# Side-chain swaps in a minibinder against a Listeriaceae N-acetyltransferase domain protein

The starting design was a 65-residue minibinder that lay against its target, an N-acetyltransferase domain-containing protein from Listeriaceae, through a long N-terminal loop and two helices.

Target sequence: MEIIETERLILINYTLEMIQATIKGTESLEKASGYHVSKDWPGIDFFFFLPYVLENVKKDDRMIKWTRLVVLKEENKIIGEIGGQGIPDETGEIEIGYSIVPDYQNKGYMTEALIGMIAWLEKQPVIHRIFARCYENNEASIRVLKHNQFVRIKEKDVFERQGRVMMWEFPINKS

Starting binder: MKFENGSFVDFDIEDKAFDDVEEFEKIVKEKGIKDEKEAIEVAKELGKDEEFFLGLYLYLKRKSQ

Here is the predicted structure of the unmutated complex.
């Protein structure tokens, strides 16, 4: 298993065993991962999609490469997730989703995790497109994407269940 | 705004996920599912993936709290 290391964080693969353990509860995940787990992780939104994350990994275990848990080294603690949606091994495209639990927000961790994840993604030969989507009223995500050099592609906006969804792309490697 | 701070939303499956949860909530009420063991038993009865069903059940339980 490959890790992505930053100054304060490590990004670890979210393995099938860990996904199964997350569904069962915090103590199960602490045992399976060897890390402490923040009391607010996983958030309800991530938990909503967790059965589908499970299905994707059961179908193709290469998917654990693209979805990562965010670990704060100092506390040996899972504080969030960052990772890819889609089927990057087939399409060469990855959509980045992410969150950091409330107690750890506004400390630069999300930006640090994104910088590390994107640097790693740029080294993956299969990856030629990195993008993110967010609802237009998600001010926190907009600030994070702008700060991390994502470029708004207004022509690709769509309307989904809760309104307008913005498309953002990271400009990969210009030679 | 239904999703919290952060951006983990799978826009490609969002509508399917809401539809699945709504249908599963109906099953929980019709079968009288009261705990995790019963959710697993109903999944077996329906020929569905047990862990997927358990995940949906636990989501519903957490949402209702």
């Amino acid at each position: 298993m490959e890790i992505i290391e930053t100054e304060r964080l490590i990004l670890i693969n979210y393995t099938l065993e860990m996904i199964q353990a997350t569904i069962k509860g915090t103590e199960s995940l602490e045992k399976a991962s060897g890390y402490h787990v923040s009391k607010d992780w996983p958030g309800i939104d991530f938990f909503f999609f967790l059965p589908y994350v499970l299905e994707n990994v059961k179908k193709d275990d290469r998917m654990i490469k693209w979805t990562r848990l965010v670990v704060l080294k100092e506390e040996n603690k899972i504080i969030g997730e960052i990772g890819g949606q889609g089927i990057p091994d087939e399409t060469g495209e990855i959509e980045i989703g992410y969150s950091i639990v409330p107690d750890y927000q506004n400390k630069g961790y999300m930006t640090e995790a994104l910088i590390g994840m994107i640097a790693w993604l740029e080294k993956q030969p299969v990856i030629h497109r990195i993008f993110a989507r967010c609802y237009e009223n998600n001010e926190a995500s907009i600030r994070v994407l702008k700060h991390n050099q994502f470029v708004r592609i207004k022509e690709k906006d769509v309307f989904e269940r809760q309104g307008r969804v913005m498309m953002w792309e990271f400009p990969i490697n210009k030679s | 705004m239904k999703f919290e701070n952060g951006s983990f939303v799978d826009f490609d499956i969002e509508d399917k996920a809401f539809d699945d949860v709504e249908e599963f909530e109906k099953i929980v009420k019709e079968k009288g599912i009261k705990d995790e063991k019963e959710a697993i038993e109903v999944a077996k009865e329906l020929g569905k993936d047990e862990e997927f069903f358990l995940g949906l059940y636990l989501y519903l339980k957490r949402k209702s709290q």

The binder's loop placed Phe8 against target Phe46, Phe49 and Gly97, and Phe11 against target Arg133, Cys134, Tyr135 and Val165. Helix 1 covered target Phe48, Tyr52 and Arg161, while helix 3 rested on target Ile23, Ile44, Phe47 and Pro51.

All structures and binding changes here were computed, not measured in the lab. Each variant was built on and compared with the best design so far, called the baseline.

## K2P/F52V

Variant K2P/F52V had lower predicted affinity than the baseline and was dropped. Binder Phe52 had packed on target Pro51, Tyr52 and Glu55. The smaller valine reached target Leu54 but gave up Tyr52. Proline at binder position 2 traded a backbone hydrogen bond to target Gln162 for contact with Asn137. Either loss could have mattered.

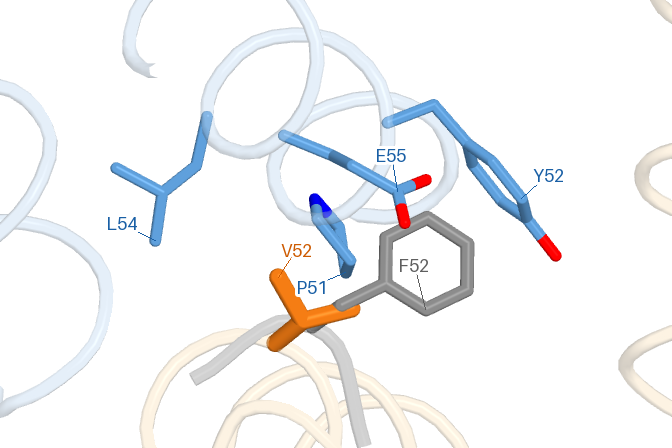
F52V beside target Pro51, Tyr52, Leu54 and Glu55, with the old side chain gray, the new one orange and target residues blue. Throughout, dashed lines are the polar contacts of just the one model drawn; the description keeps to bonds found in a majority of the models.

## N5Y/F11V

Here's what N5Y/F11V did to this binder: it sharply lowered predicted affinity. Binder Val11 still reached target Arg133 and Val165, and added Glu160, but lost Cys134 and Tyr135. Binder Tyr5 found target Ser99 and Gln105, while binder Val9 and Asp10 came off target Phe49. The missing ring may have unsettled the loop, though the bulky new tyrosine could have too.

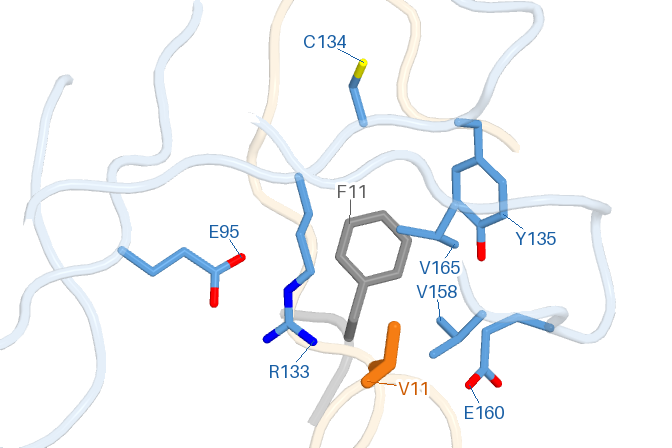
F11V among target Arg133, Cys134, Tyr135, Glu160 and Val165.

## D10N/E14L

D10N/E14L was predicted to bind more tightly and became the baseline. Binder Asn10 kept its packing on target Phe49 and Gln85 and added a backbone hydrogen bond to Gln85. Binder Glu14 had hydrogen-bonded to target Tyr135 but sat near the like-charged Glu160. Leucine gave up that bond, stayed against target Arg161 and gained Phe49. Less repulsion and more hydrophobic contact plausibly helped, but neither swap was tested alone.

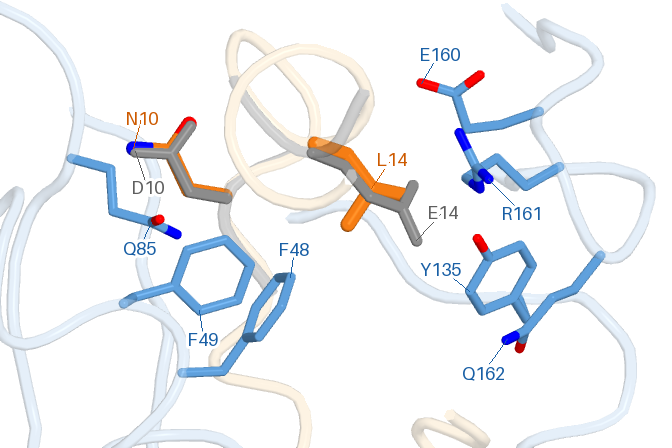
E14L and D10N with target Phe49, Gln85, Tyr135, Glu160 and Arg161.

## N5G/D20A/G55E

Variant N5G/D20A/G55E behaved as a badly compromised binder in the prediction. It could not be placed reliably on the target, so only the old contacts offered clues. Binder Asn5 had no stable partner, Asp20 had hydrogen-bonded to target Tyr52, and binder Gly55 had grazed target Ile23 and Pro51. A charge beside those hydrophobic residues, a lost hydrogen bond or a floppier loop might each have contributed.

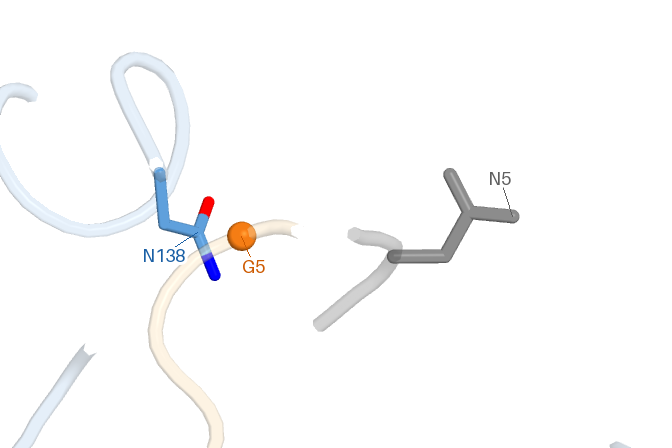
N5G near target Asn138, with the variant laid onto the earlier design's pose.

## G6A/V21I/L56Q

Following G6A/V21I/L56Q, the target was predicted to be bound better, and all three swaps were carried forward. Binder Ala6 made a backbone hydrogen bond to target Asn138, which the baseline's glycine had only brushed. Binder Ile21 stayed on target Phe48, and binder Gln56 largely gave up leucine's packing on target Pro51. Alanine may have steadied the loop, or isoleucine may have covered the ring better, but their shares could not be separated.

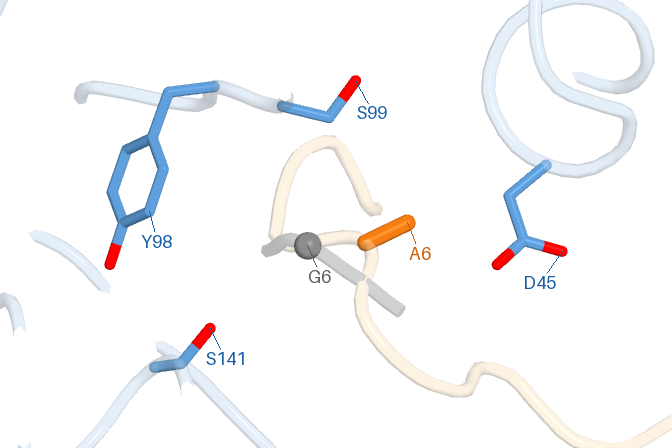
G6A with target Asp45, Tyr98, Ser99 and Ser141.

## F3R/F8W

Variant F3R/F8W came out as affinity-preserving in the prediction, so the baseline stayed. Binder Phe3 had packed on target Asp45, Phe49, Tyr135 and Gln162, whereas arginine made only glancing contact. Binder Trp8 kept target Phe46, Gln85 and Gly97 and exchanged Glu81 for Phe49. Either the ring at position 3 contributed little, or the larger ring at 8 made up for it.

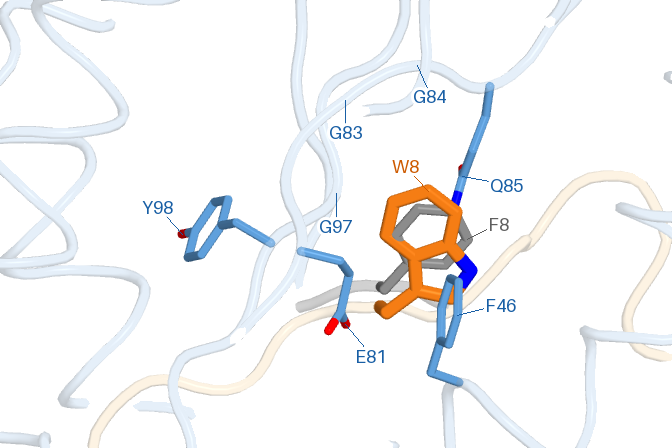
F8W among target Phe46, Glu81, Gln85 and Gly97.

## F8Y/F11Y/D15N

For F8Y/F11Y/D15N, predicted affinity was similar to the baseline's, and the swaps were not kept. Binder Tyr8 held target Phe46, Glu81 and Gly97 but lost Gln85. Binder Tyr11 held target Arg133, Tyr135 and Val165 but lost Cys134. Neutralizing binder Asp15 removed both a salt bridge to target Arg161 and a like-charge pairing with Glu160, effects that may have cancelled.

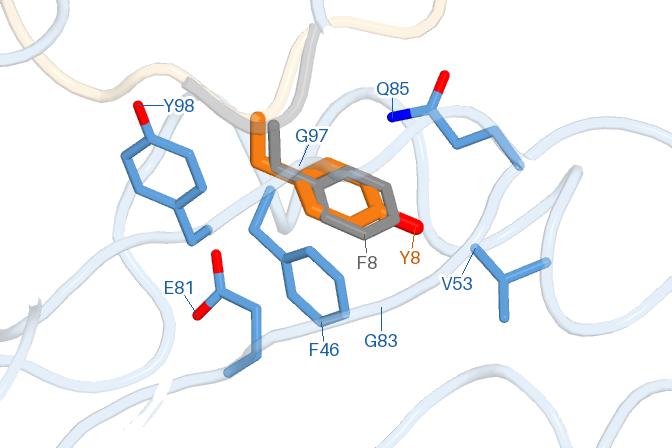
F8Y beside target Phe46, Glu81, Gln85 and Gly97.

## F3I/L58F

F3I/L58F left predicted affinity about unchanged, and the baseline stood. Binder Ile3 exchanged the phenylalanine's contacts for target Phe48, again suggesting that this ring was dispensable. Binder Phe58 lay on target Ile23 and Phe47 just as leucine had, while binder Leu54 slipped off Ile23. The extra bulk brought no evident benefit.

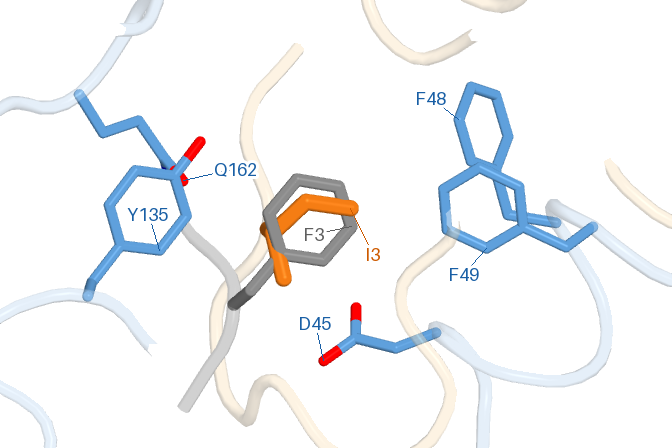
F3I with target Asp45, Phe48, Phe49, Tyr135 and Gln162.

## K2N/N10I/D12W

K2N/N10I/D12W was predicted to bind more loosely than the baseline. Binder Ile10 kept the packing on target Phe49 and Gln85 but lost asparagine's hydrogen bonding to Gln85. Binder Trp12 leaned on that same glutamine, abandoning aspartate's salt bridge to target Arg133. Binder position 2 hardly engaged the target before or after. The lost polar contacts probably outweighed new salt bridges from binder Asp19 and Glu22 to target Arg161.

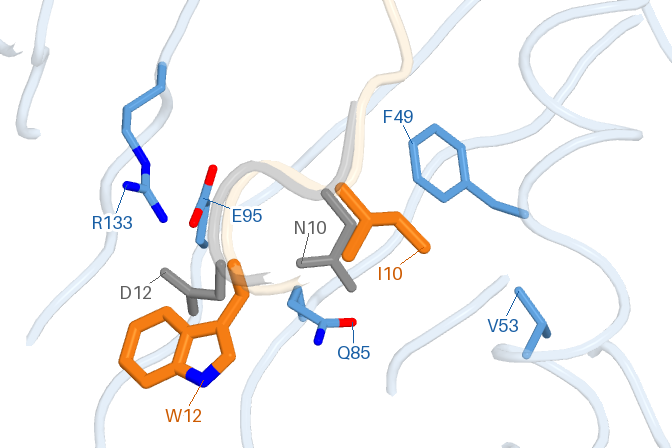
N10I and D12W with target Phe49, Gln85, Glu95 and Arg133.

## F11Y/F52Y

Variant F11Y/F52Y was modelled as a much weaker binder. Binder Tyr11 again lost target Cys134, binder Tyr52 kept the packing on target Pro51 and Tyr52, and binder Leu14 came off target Arg161. These modest changes did not explain so large a drop. Since F11Y had been tolerated earlier, suspicion fell on the new hydroxyl at binder position 52, although F11Y had different partner swaps then.

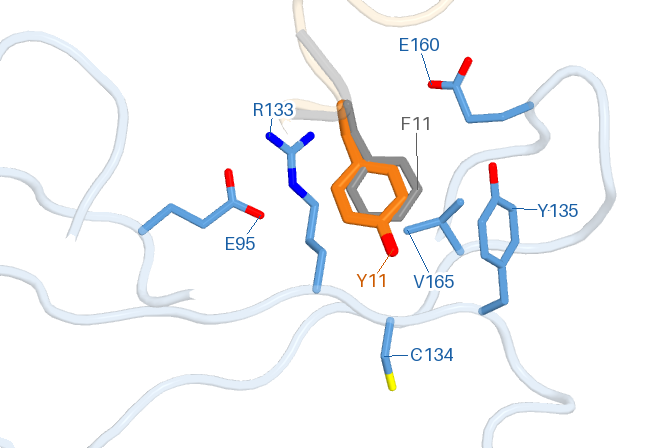
F11Y among target Arg133, Cys134, Tyr135 and Val165.

## F3L/F8N

Following F3L/F8N, predicted binding improved, and this variant became the baseline. Binder Phe8 had packed on target Phe46, Glu81, Gln85 and Gly97, a partly polar site. Asparagine hydrogen-bonded to target Glu81, Gln85 and the Tyr98 backbone, so its amide probably satisfied groups that the aromatic rings had merely covered.

Binder Leu3 packed on target Asp45, Phe48 and Gln162, with a backbone hydrogen bond to Gln162. Binder Asn5 and Ala6 also gained backbone hydrogen bonds to target Asp45. The loop seemed better seated overall, and either swap could have contributed.

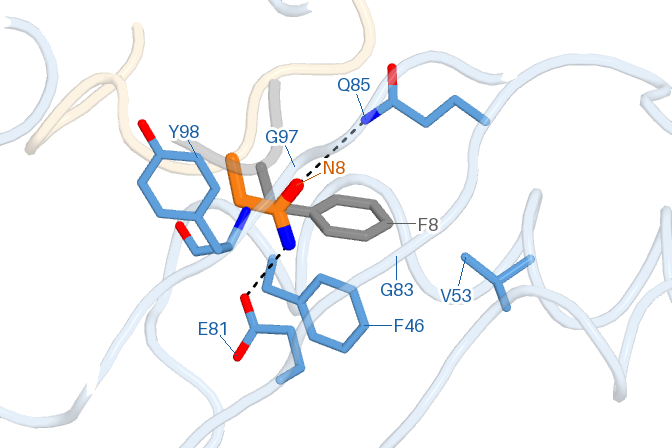
F8N among target Phe46, Glu81, Gln85, Gly97 and Tyr98.

## N8S/L14F

Variant N8S/L14F was computed to be strongly affinity-lowering. Binder Ser8 lost the asparagine's hydrogen bonds, presumably being too short to span the site. Binder Phe14 touched target Phe49 and Arg161 as leucine had. The binder also shifted on the target, and its Leu3 left target Asp45 and Phe48. This fitted an anchoring role for binder Asn8, though crowding at position 14 could not be excluded.

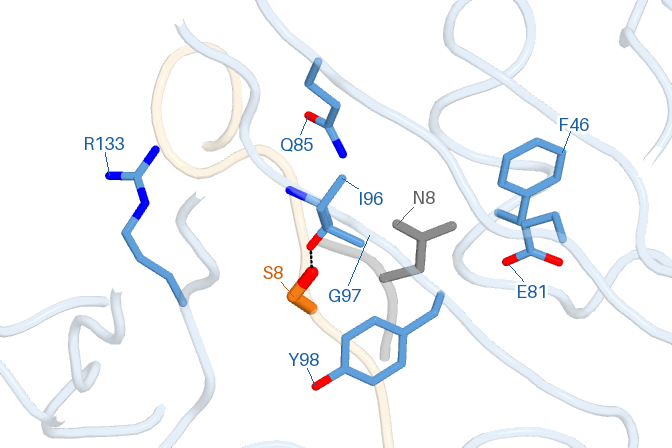
N8S with target Glu81, Gln85, Ile96, Gly97, Tyr98 and Arg133.

## V9P/R62I

With V9P/R62I, predicted affinity was lower than the baseline's. Binder Pro9 kept target Phe49 and added Tyr135 but lost the backbone hydrogen bond to Gln85, perhaps because proline lacks an amide hydrogen and constrains the chain. Binder Ile62 kept target Ile44 and added Phe47 but lost arginine's hydrogen bond to the Pro42 backbone. Extra packing apparently failed to repay those losses, and binder Lys2 and Leu3 shed contacts too.

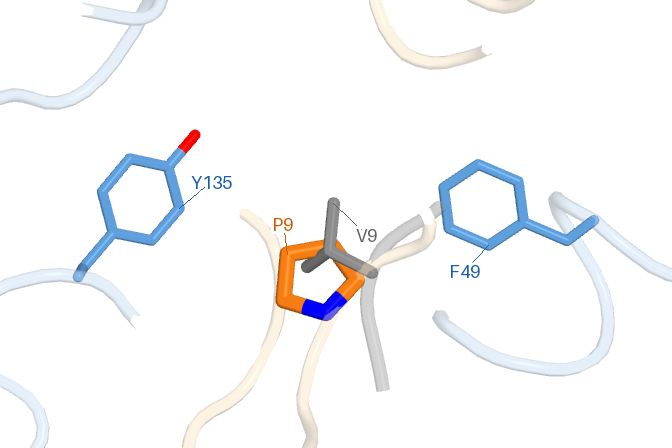
V9P beside target Phe49 and Tyr135.

## F52N/K63V

Here's what F52N/K63V did: it reduced predicted affinity. Binder Asn52 hydrogen-bonded to the backbone of target Pro51, replacing the ring's packing on target Pro51 and Tyr52. Binder Val63 touched target Ile44 as lysine had. That made position 52 the likelier cause, consistent with the earlier variants carrying valine or tyrosine there.

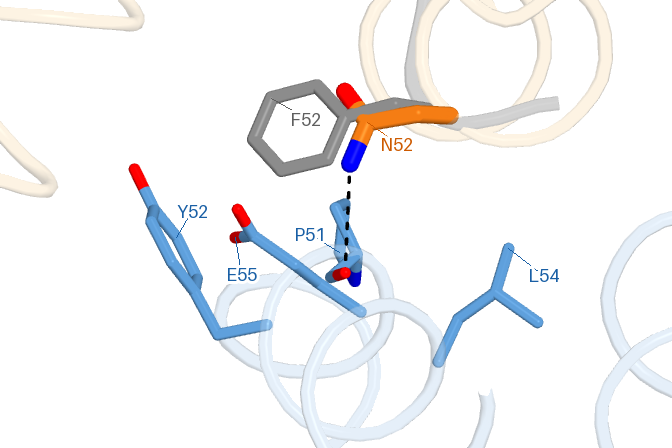
F52N with target Pro51, Tyr52, Leu54 and Glu55.

## D12N/A17D/D19V

D12N/A17D/D19V was predicted to bind far more loosely than the baseline, and no trustworthy arrangement of the complex emerged. Binder Ala17 had nestled against target Phe48 and Tyr52, where a carboxylate would be costly to bury. Binder Asp12 had supplied the salt bridge to target Arg133, while binder Asp19 had no consistent contact. The first two swaps therefore looked the more likely culprits.

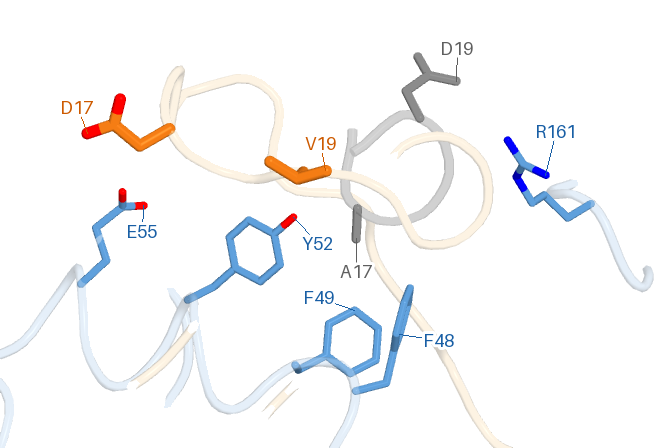
A17D and D19V with target Phe48, Tyr52 and Arg161, the variant laid onto the earlier design's pose.

## K2N/G55R

Variant K2N/G55R behaved as a severely compromised binder in the prediction. Binder Gly55 had sat lightly against target Ile23, Phe47 and Pro51. Arginine packed on Phe47, and the binder moved, with its positions 2 and 3 both losing target Gln162. Together with the earlier G55E variant, this suggested little room for a long, charged side chain at 55, although neither swap there was isolated.

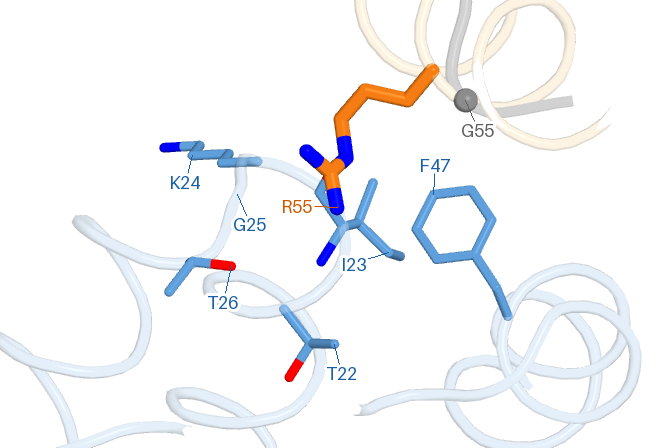
G55R near target Ile23, Lys24 and Phe47, with the old binder laid onto the new pose.

## The final design: F3L/G6A/F8N/D10N/E14L/V21I/L56Q

The best design overall combined D10N/E14L, G6A/V21I/L56Q and F3L/F8N. It was predicted to bind far better than the start, with a confidently modelled interface.

Final binder: MKLENASNVNFDILDKAFDDIEEFEKIVKEKGIKDEKEAIEVAKELGKDEEFFLGQYLYLKRKSQ

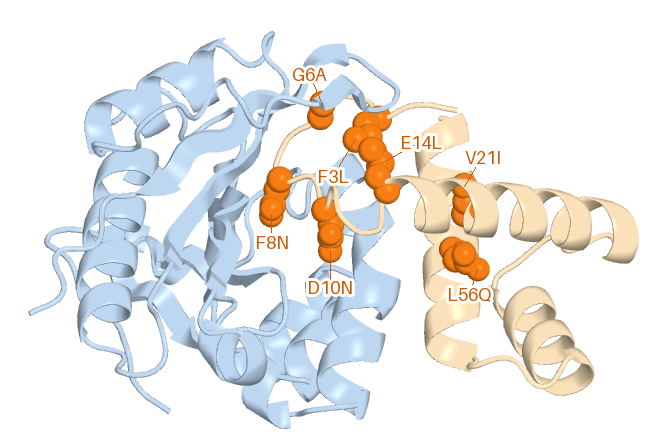
The whole final complex, with the target pale blue, the binder pale orange and the side chains that differ from the start as orange spheres.

## What this target wants from a binder

Because swaps always came in groups, preferences at single positions are inferences. In the binder's loop, the predictions favored an amide at 8 to hydrogen-bond with target Glu81, Gln85 and Tyr98, and another at 10 beside Gln85. They also favored an aromatic ring at 11 against target Tyr135 and an aspartate at 12 paired with target Arg133. Binder position 3 was permissive, with leucine in the best combination.

Along the binder's helices, the predictions favored hydrophobic cover: leucine at 14 on target Phe49, alanine at 17 and isoleucine at 21 on target Phe48, and phenylalanine at 52 on target Pro51 and Tyr52. Either leucine or phenylalanine served at 58.

The predictions disfavored variants that put charged side chains at binder Ala17 or Gly55, replaced binder Phe52, or shrank binder Phe11 or Asn8. They also went against trading the polar contacts of binder Val9, Asn10, Asp12 and Arg62 for hydrophobic packing alone.